Target, a histidine phosphatase family protein from Flavobacteriales: MPKKLITLLVLVFGFQSCQIAQKGELFTIYLVRHSEKDLASENEADPPLTKCGKQRSESLSRFLEDVKLDAIYSTDYSRTINTAKPTANSKELKIEKYNPRDLVGFSKLLIDAKKDVLVVGHSNTTGVLAGLLIGEELGEIDLDIYDRIYQVVISNENGRLHVFHSPFACKE

Starting antibody Fv, numbered sequentially along each chain: VH: QVQLVQSGAEVKKPGASVKVSCKASGYTFTSSYMHWVRQAPGQRPEWMGWIQPELGLTKYSQKFQDRVNLTRDTSASTVFMELINLRFEDTAIYYCIRLNDGGPWGQGTLVTVSS VL: EIVLTQSPLSLPVTLGQPASISCRSSQDLLRSSGDYGLNWFQQRPGQSPRRLIYKASNRDSGVPDRFSGSGSGTDFTLRISRVEAEDIGVYYCMQAKRLIFTFGQGTRLEIK

This is the structural model for those sequences.
């Protein structure tokens, strides 16, 4: 038999084996509440971040420095957008908007997209969304907690949750 | 001291609608999902759906999705289950249930569909 | 989606003897929290369901010590170490993985 024919058959079987042995079924979603907001702001509906809140947002960017992200999502509020902004700038990603009133739809979008992402939300949405992604009941985040980071690792529509606490603390 | 108190028994005709209330006390109403199940005579309990009270998010079983509507009034700590286009087989005891570990349950609301 | 299959469906027992009820799930019931979302209910004649066991092995408040739950993965067991007359009724397993409740068919426990 010619050596070229044997080599061709080996390559064909090799390519089919590589197509079957796929690693791309795992993806990770990071979820955080927006950083500290200015309670003294005249804009009560959409207050900006405090100085400490801006610093916490920078700390989030450093936490995710070596994490590859495909997308960044935020609700349409100054505090959530600005919490995501240091990470978005560092990763050269746009901040995509989502509707916090349709987390069932958004959780399905995230599961179907199978991408590594950061999601910034609110005390009453972030835990709920994390719960929807893993199929378990999670409560909301207490109003005084800003250091919680949810990491949801999804494989074949099953989610595993890890809860981290940012080491950054506001001085005061 | 968690209590789920449901509205009273109802008798309805085929084609009508029913709306059952479930008033919660003894916990932060918005912190927990509320599930609804029903149990027809001689049958296992059957899940109908849930509502997340803070955001008003809902999910329904495929069997009921065209006929059930869950709503809430957060100022009254109350969830409502509405079932439309009633049939004889909708005769059952309807329960609200806090938490996905299956309790506590409301006392149940008998809905009887009879001509 | 997730189906729970109980066995036996009818369980006649002698008063004072042990009883066991099996519940098999079509899927692994391990949750992200590391527990199993498998619960057991007792329904006495003419009464509403009463939770006995939650998270596979935790006895609910006020449930007698003779009731115990065990199991993992897809296979779970409710055990009554010594059946009493008040234990007559139907027993259901229930799971809540993915925030959806499903119930087993029920096991009717009767005294011989």

All structures and outcomes here come from computationally modelling and evaluating interfaces, not from measurement.

## Variant 1

Heavy Y33->E replaced a CDR-H1 tyrosine that packed against target E137 and shared a backbone hydrogen bond with it. The mutation was computed to be strongly unfavorable, and no reliable binding pose emerged. Trading the ring for a carboxylate beside E137 probably cost packing and added repulsion.

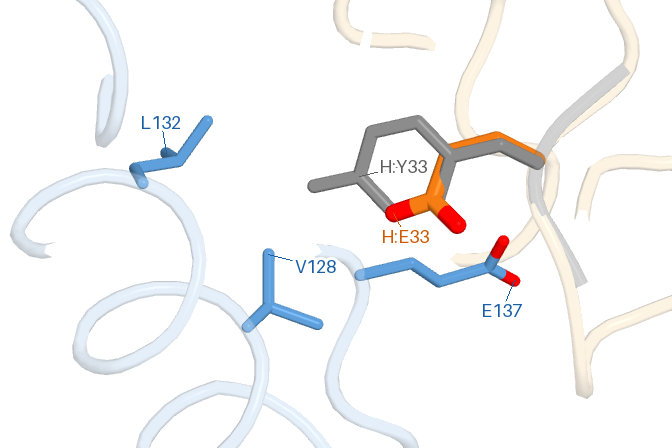
Heavy Y33->E overlaid on the starting pose near target V128, L132 and E137, with the old side chain gray, the new one orange and target residues blue. Each close-up shows one of several predicted models, with close polar atoms joined by dashes; the text follows the consensus of the predictions, so the two can differ.

## Variant 2

Heavy E54->F + heavy L99->V came next. E54, in CDR-H2, hydrogen-bonded to target N124 but lay near the like-charged target E140, while L99, in CDR-H3, grazed target E137. This was a poorer predicted binder. F54 packed on N124 and V99 remained marginal. Losing the hydrogen bond may have outweighed any relief from repulsion, though neither mutation was tested alone.

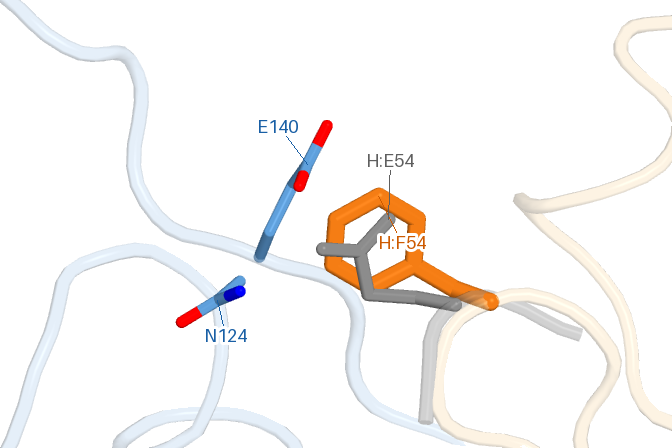
Heavy E54->F with target N124 and E140.

## Variant 3

Light R98->E + light L99->F altered CDR-L3. R98 hydrogen-bonded to target N158 and the backbones of G135 and E157, and L99 rested against target G135, E136 and E137. The modelled interface deteriorated sharply, leaving no dependable pose. Reversing a charge beside this acidic loop is a plausible cause, but the phenylalanine may have contributed.

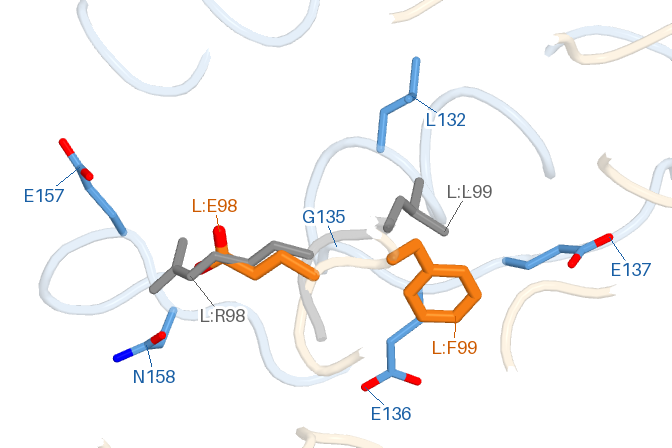
Light R98->E + light L99->F overlaid on the starting pose near target L132, G135, E136, E137, E157 and N158.

## Variant 4

Heavy Q52->Y changed a CDR-H2 residue that packed on target V128. The modelled interface improved, making this the current lead. Y52 kept the V128 contact and hydrogen-bonded to target E140. Heavy S31 also bonded to E140 and heavy L57 reached target D102, while heavy Y33 lost its backbone bond. Tyrosine likely suits this spot because its ring can cover the valine while its hydroxyl reaches the carboxylate.

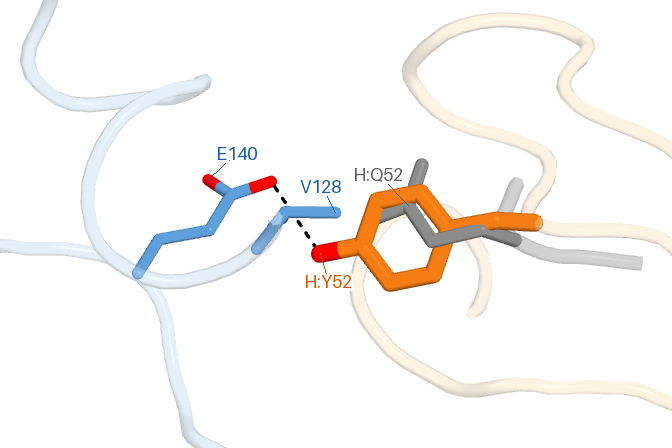
Heavy Q52->Y with target V128 and E140.

## Variant 5

In heavy Y33->N + light L99->M, the outgoing tyrosine had packed on target E137, and the leucine on target L132, G135 and E136. Predicted binding was much poorer, and the model could not place the antibody with confidence. Loss of the ring may again have mattered, although the methionine's effect could not be separated.

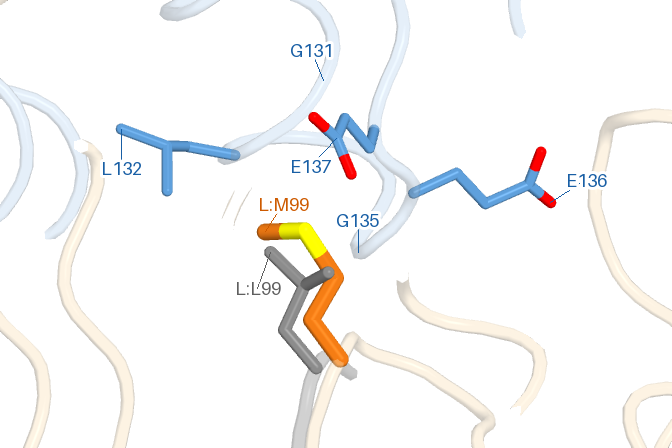
Light L99->M with target G131, L132, G135, E136 and E137.

## Variant 6

Heavy L55->G was made at a CDR-H2 leucine lying against target T125 and V128. Its computed effect was highly unfavorable, with no trustworthy pose. Glycine has no side chain to cover the valine and may also have loosened the loop.

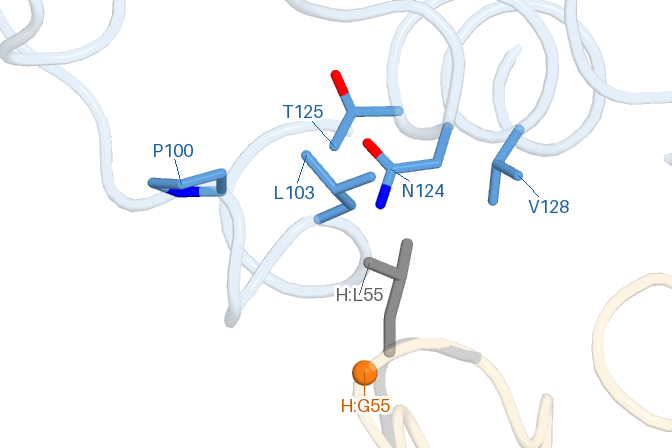
Heavy L55->G overlaid on the lead's pose near target P100, L103, N124, T125 and V128.

## Variant 7

This variant combined heavy E54->Q + heavy L99->V + heavy N100->K. E54 still bonded to target N124 near E140, and the two CDR-H3 residues only brushed target E137. It was a better predicted binder and became the current lead.

Q54 bonded to and packed on N124, V99 had no persistent contact, and K100 stayed at the fringe of E137. Light K97 gained a salt bridge to target E136 and light S32 packed on target L161. Packing was lost between heavy W50 and target V104, and between light R31 and E136. Removing a negative charge while keeping the hydrogen bond may explain the contrast with variant 2, which shared V99, but the added lysine could also have helped.

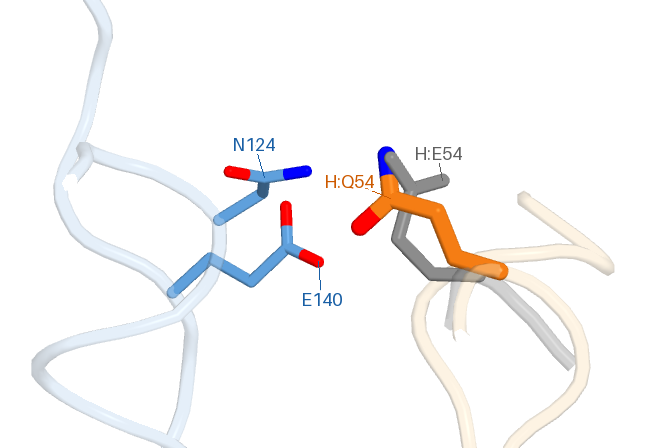
Heavy E54->Q with target N124 and E140.

## Variant 8

Heavy Q54->H + light F101->L exchanged the glutamine bonded to target N124 and a CDR-L3 residue with no lasting target contact. The pair was computed to be favorable and was carried forward as the current lead. H54 packed on N124 and hydrogen-bonded to target E140, while heavy S31 lost its bond there. Histidine offers a donor that phenylalanine lacks, which may explain the gain. L101 also stayed clear of the target, though an indirect effect was possible.

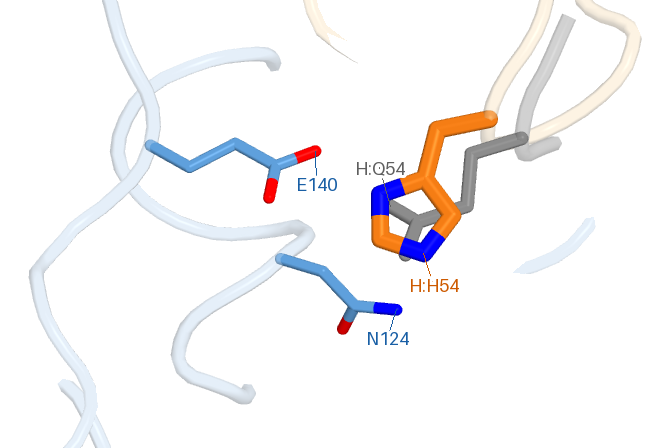
Heavy Q54->H with target N124 and E140.

## Variant 9

Heavy S32->G trimmed a CDR-H1 residue that scarcely met target E137. Predicted binding was essentially unchanged, so the current lead stayed. Glycine made the same faint contact, suggesting that the serine side chain contributed little.

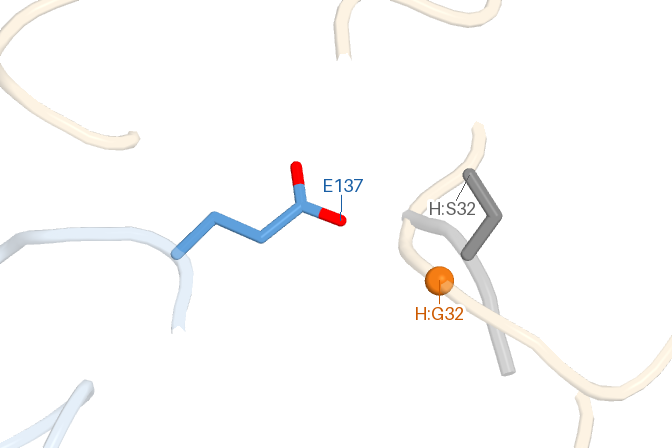
Heavy S32->G with target E137.

## Variant 10

Heavy Y33->W + light L99->Y enlarged two residues. Y33 had packing and a backbone bond with target E137, while L99 lay along target G135 to E137 and bonded backbone to backbone with G135. The modelled interface held about level, and the current lead was retained.

W33 kept only the packing, and Y99 kept the G135 bond while packing on target L132, G135 and E136. Heavy H35 bonded to E137, heavy Y52 bonded to the backbone of target N124, and heavy S31 packed on target E140, but light R98 lost its bond to target N158. Large, uncharged rings seemed tolerable, at least together, with gains and losses perhaps cancelling.

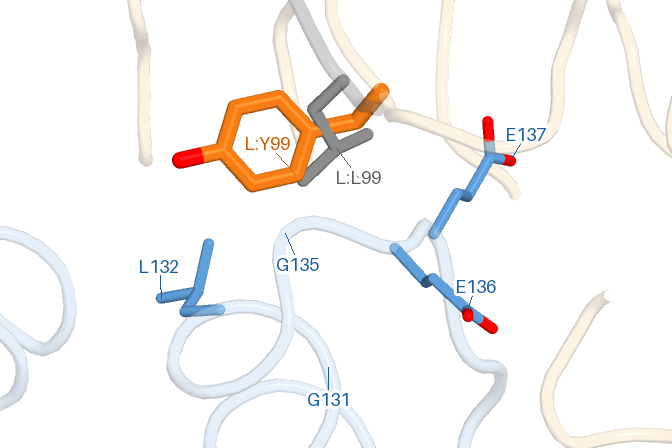
Light L99->Y with target G131, L132, G135, E136 and E137.

## Variant 11

Light L99->R changed only the leucine lying along target G135 to E137. The result was a far poorer predicted binder. R99 hydrogen-bonded to the backbones of target G131 and E136 and packed on L132, E136 and E137, but lost the G135 backbone bond and formed no salt bridge. Since tyrosine had been tolerated, the likelier cost was partly burying a charge or disturbing the backbone pairing, rather than size.

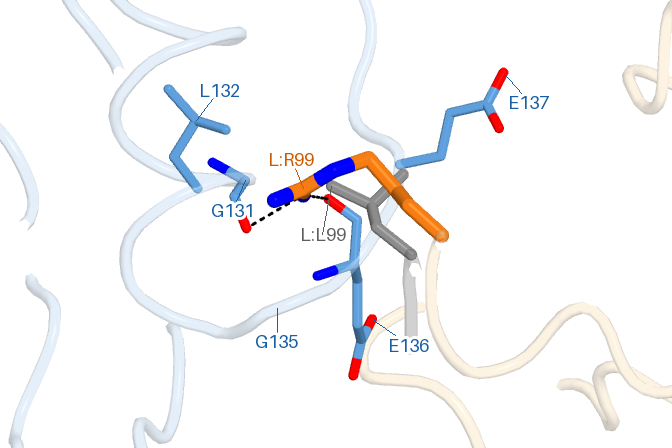
Light L99->R with target G131, L132, G135, E136 and E137.

## Variant 12

Light R31->A shortened a CDR-L1 residue that by now only skimmed target E136. The mutation was computed to be roughly neutral and was not kept. A31 remained peripheral, and light K97 lost its salt bridge to E136, suggesting that neither the arginine nor that bridge was essential.

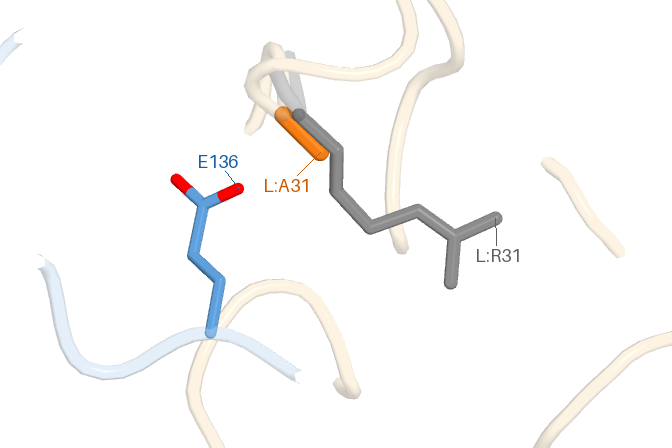
Light R31->A with target E136.

## Variant 13

Before heavy L55->Y + light R98->Q, the leucine packed on target N124 and V128, and the arginine packed on target G135 and bonded to N158. The modelled interface deteriorated. Y55 contacted target P100, R101, N124 and T125 and bonded to N124, but left V128. Q98 hardly reached G135 and made no N158 bond. Heavy H54 switched its bond from target E140 to N124, and heavy L57 reached target D102. The new contacts apparently did not repay those lost, though either mutation could have been responsible.

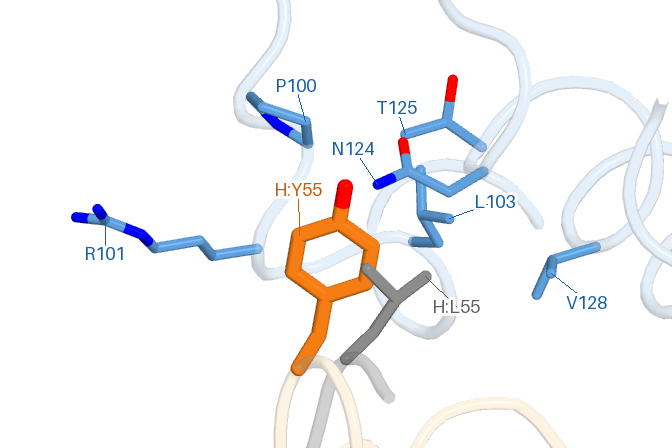
Heavy L55->Y with target P100, R101, L103, N124, T125 and V128.

## Variant 14

Heavy L55->E + heavy T58->F replaced the same leucine on target N124 and V128, along with a CDR-H2 threonine at the edge of target V104. The combination was computed to be unfavorable. E55 packed on target R101 instead, without a salt bridge, and F58 stayed marginal. Heavy H54 lost its bond to target E140, and light R98 its packing on target G135. As with glycine and tyrosine, losing leucine's cover of V128 was a plausible cause.

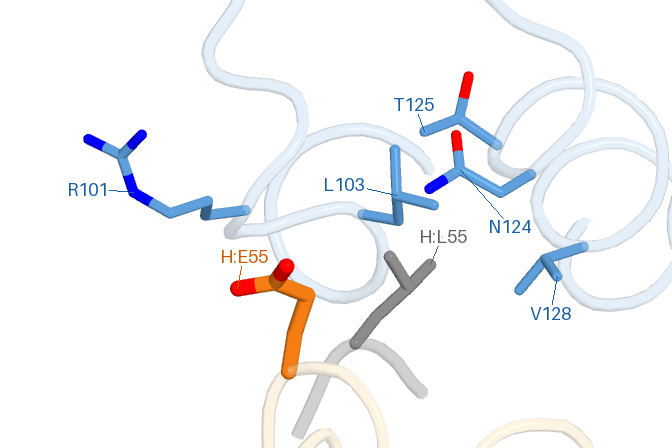
Heavy L55->E with target R101, L103, N124, T125 and V128.

## Variant 15

Heavy Y33->H + light L99->K changed the tyrosine against target E137 and the leucine along target G135 to E137. This was a much poorer predicted binder, for which no credible pose was found. The lysine may have behaved like the earlier arginine, and the smaller ring may have packed less well.

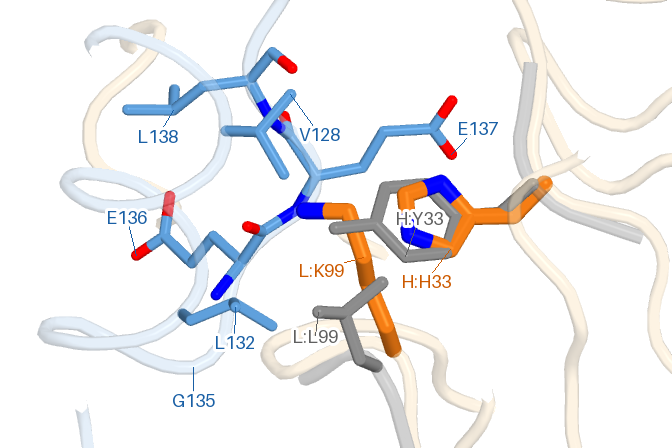
Heavy Y33->H + light L99->K overlaid on the lead's pose near target V128, L132, G135, E136, E137 and L138.

## Final design

Variant 8 was the best overall, a far better predicted binder than the start, with a confidently modelled interface. It carried heavy Q52->Y + heavy E54->H + heavy L99->V + heavy N100->K + light F101->L.

Final sequence: VH: QVQLVQSGAEVKKPGASVKVSCKASGYTFTSSYMHWVRQAPGQRPEWMGWIYPHLGLTKYSQKFQDRVNLTRDTSASTVFMELINLRFEDTAIYYCIRVKDGGPWGQGTLVTVSS VL: EIVLTQSPLSLPVTLGQPASISCRSSQDLLRSSGDYGLNWFQQRPGQSPRRLIYKASNRDSGVPDRFSGSGSGTDFTLRISRVEAEDIGVYYCMQAKRLILTFGQGTRLEIK

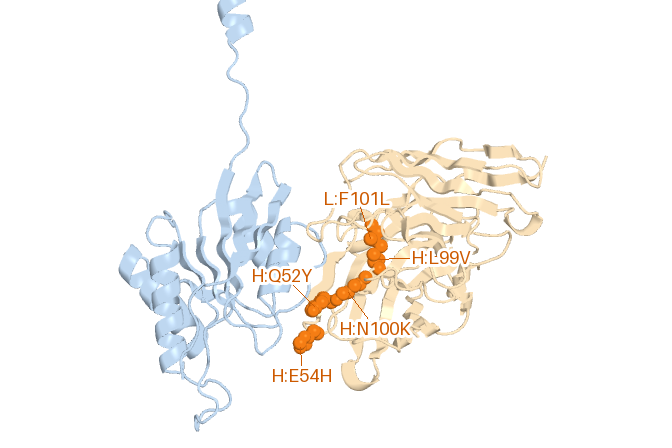
The final complex, with the target pale blue, the binder pale orange and side chains that differ from the start as orange spheres.

## What the predictions favor

On the target's helical residues, the predictions favor hydrophobic cover: heavy W50 on L132, heavy L57 on L103, and heavy Y52 and L55 on V128. Every variant that replaced L55 fared worse. Near target N124 and E140, they favor uncharged hydrogen-bond donors, with tyrosine at heavy 52 and histidine or glutamine at heavy 54.

Along the target's G135 to E137 loop, they favor a large aromatic at heavy 33 and an uncharged residue at light 99 that keeps the G135 backbone bond, leucine being the best supported. Light R98, bonded to target N158, appeared worth keeping, although it was never changed alone. Light S32, light K97 and heavy K100 lined the same loop, while heavy S32 and light R31 could be trimmed.

The predictions argue against carboxylates facing target E137 or E140, and against stripping the side chain from heavy 55. They also disfavor positive charge at light 99, despite the acidic residues beside it.